# Minibinder substitutions against a STAS/SEC14 domain-containing protein

The target is a STAS/SEC14 domain-containing protein from Rhodospirillales.

Target sequence: MNMSASGLNPKSDIQVEEVRTFRLKSGQPFAIIGHNPQERLITDFWFGNFETEENFRLVGSHVCEMLKTGAYSYWMPDMRHLTQSFYCSEDWLANDVFPRAVSAGLERKAVVLPPNRNLPAGFDSFGSASNAIRKITDHRVSGFHDLDRAYNWLFEDNLQAMTG

Starting binder sequence: MSFEEFELDEETLRYLVDNPTEENFDRVVEAQAEKALETGNYDLLEELLEFLKRVAEEVKKRYPEDSDEYATVENFLFMIVMALQYVKSKR

Predicted complex (target, then binder):
């Protein structure tokens, strides 16, 4: 039985089927992996605190195993509700996860982040650095504050028209 | 303008952390990233990204974890980490 994305993100029109819910020992869900095989899309939705690095890597490893099948070209992590830093895992993400995803055929990754609020001008200054970072990744990796924008960017590429 | 030469050193790091303005970041990031991209120098891109990561980590320490400032810097750090993933995959 597959479920729609409405259960995973109540404000999203994006249709994904739940693959696996990851739970803390308390029973509280902290991550849900979903996919839309027809669109070659894989998603991971995060909620609150995952507590341990082992829990974080369990989810990331499951995504990587799915990516290894070659069935997915587009990866959309939704971090809008994540309340815990994952920087203890950053070397693992950079040196292991992402290279394996690219080798398996990943074309684009779009991360959905919490929206920025109205802030002093100095913090909005990261905009130029963010644009430079997008150029550095050859438009294969990008961050957004909205699911619809992330989704539209993943599929805006005319690669489908060229390979069609 | 103290950053016209755009060195990626401890003095520049301390200055950016103390003065995290759009103008200061633009001067360091735009010049260095454009130069590295024109030459295909992924080692320089990694060095720039690691420098920016250090700046952002230090700026973040100045704010409560539940503040909008902290969240904004965290978003920027996320983009840096993702770019590092890409750059390291090219080496």
């Amino acid at each position: 039985m597959n479920m729609s994305a409405s259960g995973l993100n109540p404000k999203s029109d994006i249709q994904v089927e739940e693959v696996r819910t990851f739970r803390l020992k308390s029973g509280q869900p902290f991550a849900i992996i979903g996919h839309n095989p027809q669109e070659r899309l894989i998603t991971d939705f995060w909620f609150g605190n995952f507590e341990t690095e082992e829990n974080f890597r369990l989810v990331g490893s499951h995504v990587c195993e799915m990516l290894k099948t070659g069935a997915y070209s587009y990866w959309m992590p939704d971090m809008r509700h994540l309340t815990q830093s994952f920087y203890c895992s950053e070397d693992w993400l950079a040196n292991d996860v992402f290279p394996r995803a690219v080798s398996a055929g990943l074309e684009r990754k779009a991360v959905v982040l919490p929206p920025n609020r109205n802030l002093p001008a100095g913090f909005d200054s990261f905009g130029s650095a963010s644009n430079a970072i997008r150029k550095i990744t050859d438009h294969r990796v990008s961050g957004f504050h909205d699911l619809d924008r992330a989704y539209n960017w993943l599929f805006e590429d005319n690669l489908q028209a060229m390979t069609g | 303008m103290s950053f016209e030469e755009f060195e990626l050193d401890e003095e520049t790091l301390r200055y950016l952390v103390d003065n995290p303005t759009e103008e200061n970041f633009d001067r360091v990031v735009e010049a260095q990233a454009e130069k590295a991209l024109e030459t295909g120098n992924y080692d320089l891109l990694e060095e720039l990204l690691e420098f920016l990561k250090r700046v952002a980590e230090e700026v973040k320490k100045r704010y409560p974890e539940d503040s909008d400032e902290y969240a904004t810097v965290e978003n920027f750090l996320f983009m840096i980490v993702m770019a590092l993933q890409y750059v390291k995959s090219k080496r």

Every structure and binding outcome here is a computed prediction, with no affinity measurement behind it.

## Ile80Ser and Tyr86Glu

How do these binder substitutions compare with the starting design, the first reference?

Predicted binding is much weaker, and the variant cannot be placed reliably. Ile80 only grazes the target's Ile133, while Tyr86 rests against its Phe98, Thr137 and Arg140. Both replacements remove nonpolar surface, a likely cost, though their effects cannot be separated.

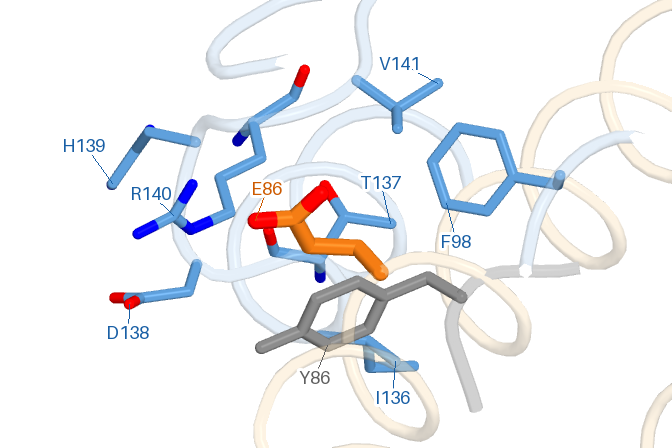
Tyr86Glu, overlaid on the earlier pose near target Phe98, Thr137 and Arg140, with the old side chain gray, the new one orange and target residues blue. The close-ups each come from a single predicted structure, whose polar contacts are dashed; a bond that most other predictions lack is treated as absent in the text.

## Asn75Phe and Val81Phe

What happens with two more phenylalanines in helix 4?

The variant scores far above the start and becomes the reference. Asn75 touches the target's Leu113 and hydrogen-bonds to Asn116 and the Pro114 backbone; Phe75 gives up those bonds and lies against Leu113, Phe126, Gly143 and His145. Phe81 trades the target's Tyr87 for Glu90 and Leu93. The rings plausibly cover this largely nonpolar surface better, but they arrive together and the pose shifts, so neither earns sole credit.

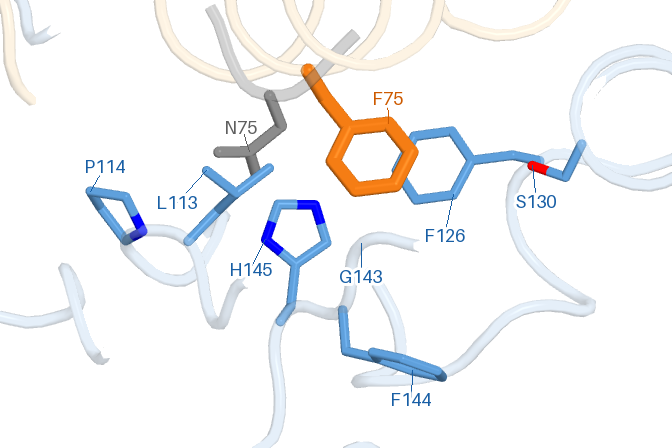
Asn75Phe beside target Leu113, Phe126, Gly143 and His145.

## Ala56Val, Phe75Met and Ala83Leu

What about methionine at 75 with two alanines enlarged?

This scores far below the reference, with no dependable binding geometry. Ala56, in helix 3, has no lasting target contact, and Ala83 sits against the target's Ile133. Leucine may crowd that spot, and methionine lacks the flat face of Phe75, but neither cause is isolated.

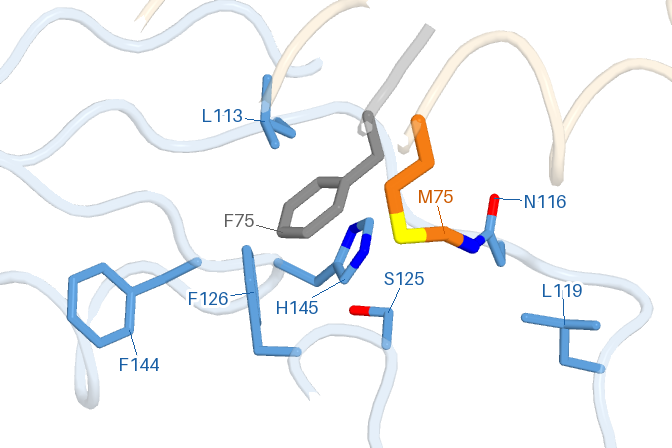
Phe75Met near target Leu113, Phe126 and His145.

## Asp68Glu, Phe75Tyr and Ala83Leu

How does Leu83 fare alongside two conservative substitutions?

Predicted binding is far weaker, and the placement is uncertain. Asp68 forms a salt bridge with the target's Arg117 and a hydrogen bond with Asn118, which a longer acid might disturb. Tyr75 brings a hydroxyl that may lack a partner, and Leu83 is again a suspect.

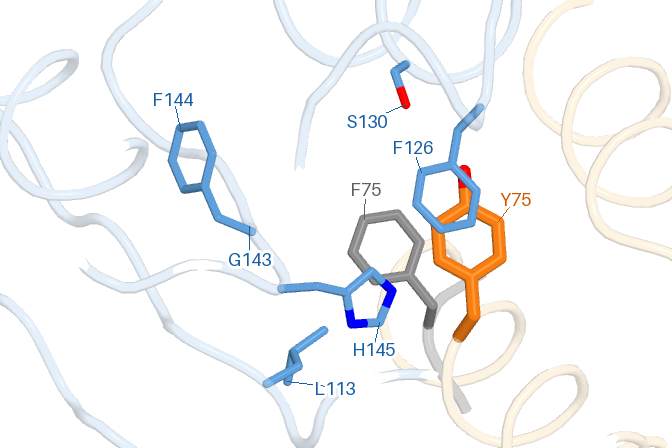
Phe75Tyr, overlaid on the earlier pose near target Leu113, Phe126 and His145.

## Ile80Leu and Ala83Ile

What follows from reshaping two nonpolar residues in helix 4?

The variant falls far below the reference and has no trustworthy pose. Ile80 and Ala83 both meet the target's Ile133. Every enlargement of Ala83 accompanies a large drop, suggesting a tight space, although it is never changed alone.

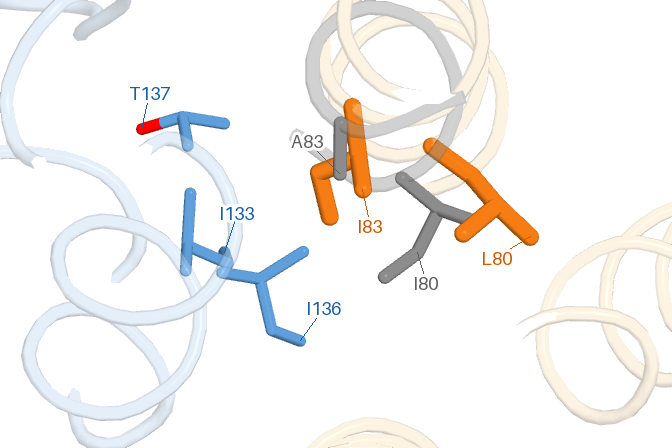
Ile80Leu and Ala83Ile beside target Ile133, Ile136 and Thr137.

## Phe75Met and Lys90Glu

How does Met75 do with a charge reversal near the binder's C-terminus?

Predicted binding is weaker. Met75 keeps the target's Leu113, Phe126 and His145, adding Phe123 but losing Gly143. The binder's new Glu90 cannot keep the lysine's salt bridge to target Asp138, and Tyr86 loses its hydrogen bond to that aspartate too. Methionine thus seems to fit, and the reversed charge may explain some of the decline.

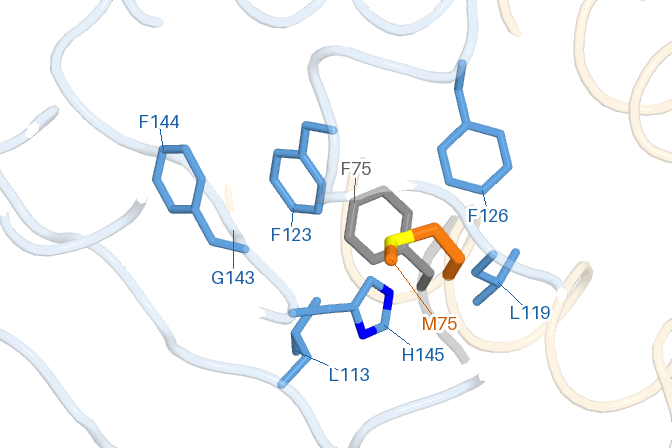
Phe75Met among target Leu113, Phe123, Phe126 and His145.

## Glu22Ala and Phe78Asn

What if side chains in helices 2 and 4 shrink?

The result is far below the reference, with no well-defined complex. Glu22 lies against the target's Leu119 and Phe126, and Phe78 against its Phe86, Val111 and Leu113. A small amide is probably a poor match for that hydrophobic cluster, though the alanine may also contribute.

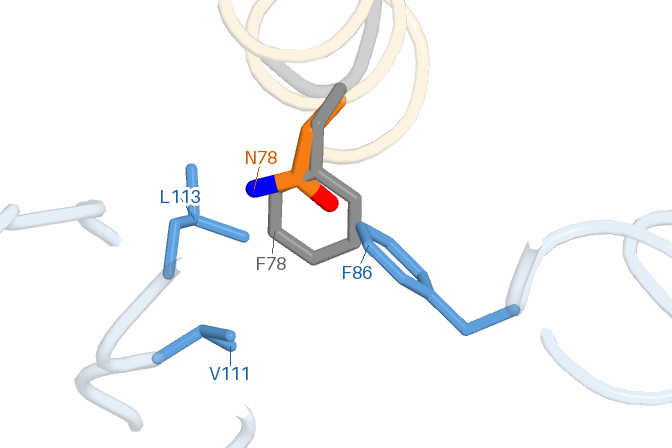
Phe78Asn, overlaid on the earlier pose near target Phe86, Val111 and Leu113.

## Glu22Asp, Glu50Arg and Thr72Glu

What does rearranging the charged residues do?

Predicted binding is much stronger, making this the new reference. In a shifted pose, Asp22 hydrogen-bonds to the backbone of the target's Ser128 and Ala129. These lie at the start of a helix, where exposed amides typically suit a short carboxylate. Glu72 exchanges threonine's hydrogen bond to target Asn116 for contact with Ser125 and Phe126. Position 50 makes no consistent contact before or after. The gain belongs to the set.

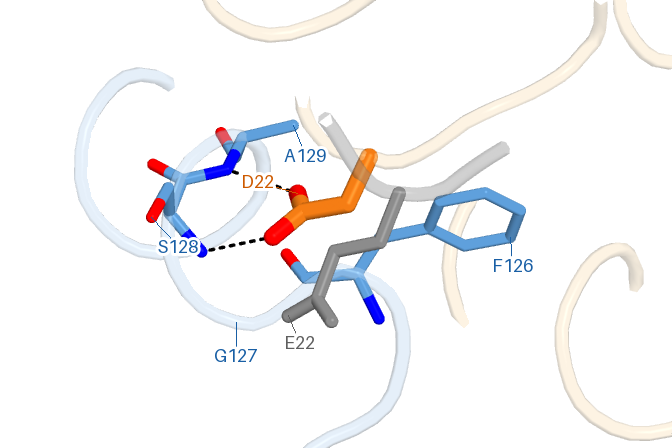
Glu22Asp beside target Phe126, Gly127, Ser128 and Ala129, with the old binder overlaid on the new pose.

## Glu72Asn and Lys88Leu

What happens when two charges in helix 4 are neutralized?

The variant scores well below the reference. Asn72 loses the target's Ser125 and Phe126, while Leu88 gives up lysine's salt bridge to Asp91, hydrogen bond to Asn95 and contact with Ala94. The pose moves, and the binder's Asp22 loses its backbone bonds to Ser128 and Ala129. The longer, charged residues may help hold the helix in place.

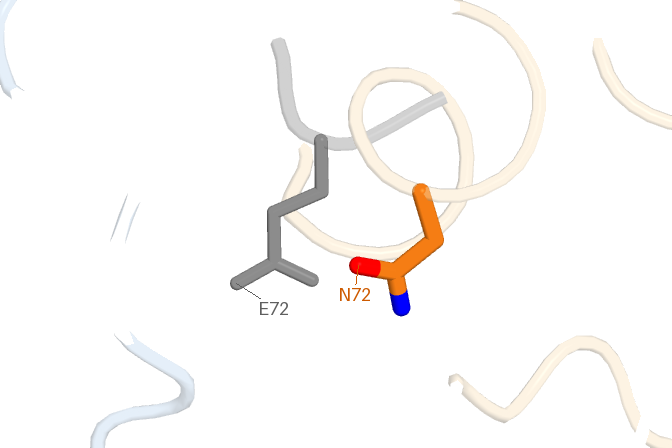
Glu72Asn, with the old binder overlaid on the new pose and no target residue near enough to draw.

## Leu45Val, Met79Leu and Gln85Met

How do these nonpolar replacements fare?

Predicted binding weakens sharply. Val45 still touches the target's Ile136. Leu79 keeps Gly143 but swaps Ile133 and Arg134 for Ser130 and Ser142, perhaps because a branched chain cannot follow methionine's path. Met85 retains the target's Leu93, Ala94 and Phe98 without glutamine's hydrogen bond to Lys109. The contacts single out no cause.

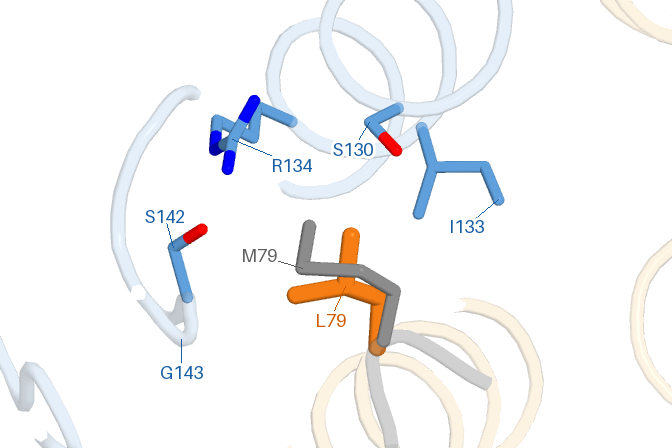
Met79Leu near target Ser130, Ile133, Arg134, Ser142 and Gly143.

## Asp22Gln and Asp26Trp

What comes of replacing two aspartates in helix 2?

This lands far below the reference. Gln22 hydrogen-bonds to the target's Ser128 but lacks aspartate's backbone bonds to Ser128 and Ala129. Trp26, despite its size, keeps only Ser128 and loses Ala129. Poorer capping of the target helix is a plausible explanation.

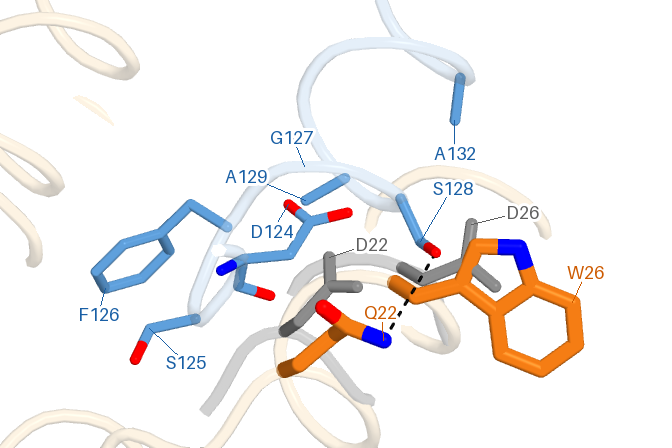
Asp22Gln and Asp26Trp near target Ser125, Ser128 and Ala129.

## Leu45Gly, Phe78Trp and Tyr86Val

How does a larger ring at 78 fare with smaller residues at 45 and 86?

Predicted binding is much weaker. Gly45 hardly reaches the target's Ile136, which leucine contacts. Trp78 keeps Leu113 and adds Pro114 but leaves the target's Phe86, Tyr87, Val111 and Gly143, suggesting it is too bulky for that site. Val86 keeps Thr137 and trades Ile136 and Arg140 for Phe98 and Val141. Glycine may also loosen helix 3.

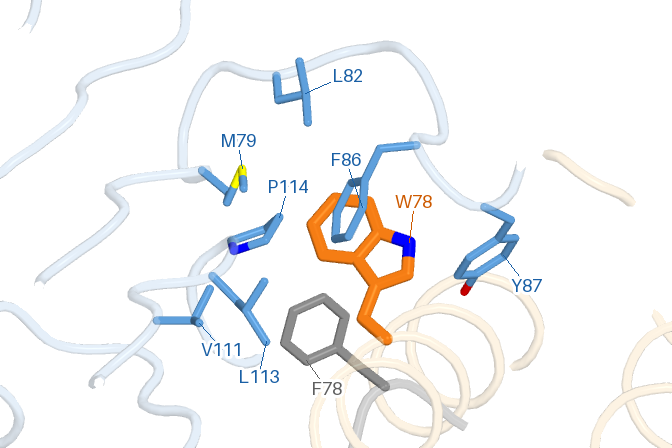
Phe78Trp near target Phe86, Tyr87, Val111, Leu113 and Pro114.

## Ala33Met and Asp68Trp

What does extra bulk in helices 2 and 4 do?

The variant scores far lower, and its position on the target is unresolved. Ala33 touches the target's Ile136, and Asp68 its Leu119. Either larger side chain could obstruct the fit, but there are no reliable new contacts to show this.

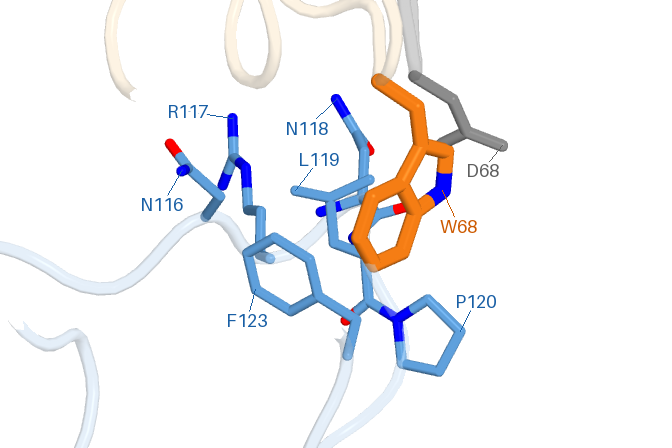
Asp68Trp, overlaid on the earlier pose near target Asn116, Arg117, Asn118 and Leu119.

## Asp22Glu, Phe75Tyr and Ser89Asp

What about restoring Glu22 while adding a hydroxyl and an acid?

Predicted binding drops steeply, with no convincing pose. Glu22 may be too long for aspartate's backbone bonds, Tyr75 adds polarity near the target's Leu113, and Asp89 puts a charge where serine meets its Phe98. Earlier references carry Glu22, so that residue alone seems an incomplete explanation.

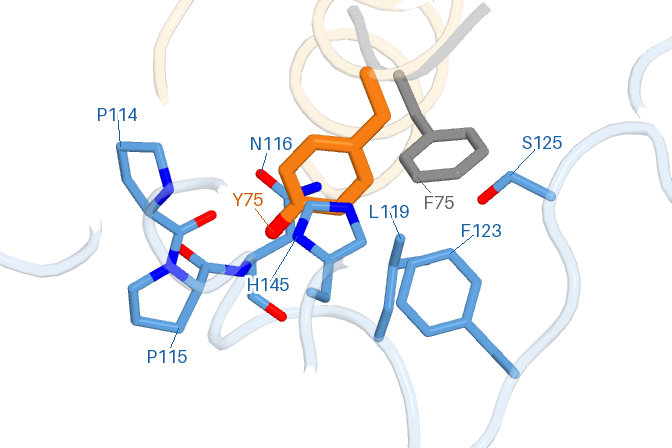
Phe75Tyr, overlaid on the earlier pose near target Pro114, Asn116, Ser125 and His145.

## Val29Leu, Met82Leu and Gln85Met

How does Met85 fare with two new leucines?

The variant scores above the reference and replaces it. Leu29 adds the target's Ala129 to Ala132 and Ile133. Leu82 keeps Val111 and Val141, trading Lys109 for Ser142. Met85 loses the Lys109 hydrogen bond but adds Val141 to Leu93, Ala94 and Phe98. Closer hydrophobic fit may explain the gain. Since Met85 also occurs in a much lower-scoring variant, its own effect remains unknown.

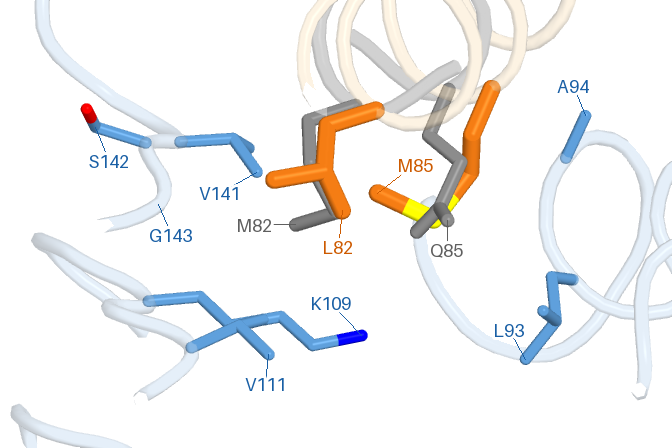
Gln85Met and Met82Leu near target Leu93, Ala94, Lys109, Val111 and Val141.

## Asp26Pro and Leu37Val

What do proline and valine do in helix 2?

Predicted binding is far weaker. Pro26 keeps the target's Ser128 and Ala129 and adds Ser125, while Val37 still meets Ile136. However, the binder's Asp22 loses its hydrogen bonds to Ser128 and its contact with Phe126. Proline may distort the helix and displace that aspartate.

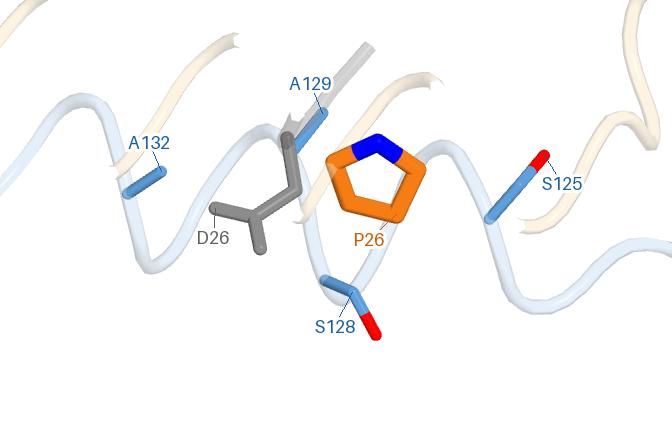
Asp26Pro near target Ser125, Ser128, Ala129 and Ala132.

## The resulting design

The best design carries Glu22Asp, Val29Leu, Glu50Arg, Thr72Glu, Asn75Phe, Val81Phe, Met82Leu and Gln85Met. It scores far above the start, with a confidently predicted interface.

Final binder sequence: MSFEEFELDEETLRYLVDNPTDENFDRVLEAQAEKALETGNYDLLEELLRFLKRVAEEVKKRYPEDSDEYAEVEFFLFMIFLALMYVKSKR

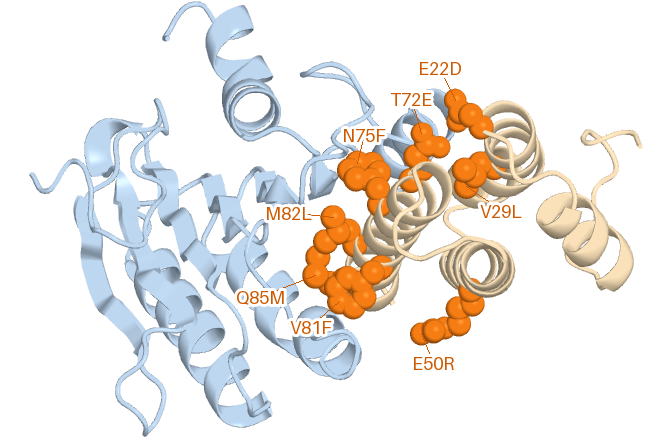
The final complex, with the target pale blue, the binder pale orange and side chains differing from the start as orange spheres.

## What does this target want from a binder?

The predictions favor a hydrophobic face on helix 4, though grouped substitutions leave individual preferences tentative. Phenylalanines at binder positions 75, 76, 78 and 81 cover the target's Phe86, Tyr87, Leu93, Val111, Leu113 and Phe126. Flexible or aliphatic chains at 79, 82 and 85 meet its Ile133, Val141 and Phe98, and the binder's Tyr86 reaches Thr137 and Arg140. Leucines at 29, 37, 45 and 49 line the target's Ala132, Ile133 and Ile136.

Around this core, the predictions favor a short acid at 22 for the target's Gly127–Ala129 backbone, Glu72 against its Ser125 and Phe126, and positive residues at 50 and 88 facing its Glu90 and Asp91.

They argue against enlarging the binder's Ala33 or Ala83, replacing Phe75 with tyrosine or Phe78 with asparagine or tryptophan, shrinking Leu45 or Tyr86, and putting proline or tryptophan at 26.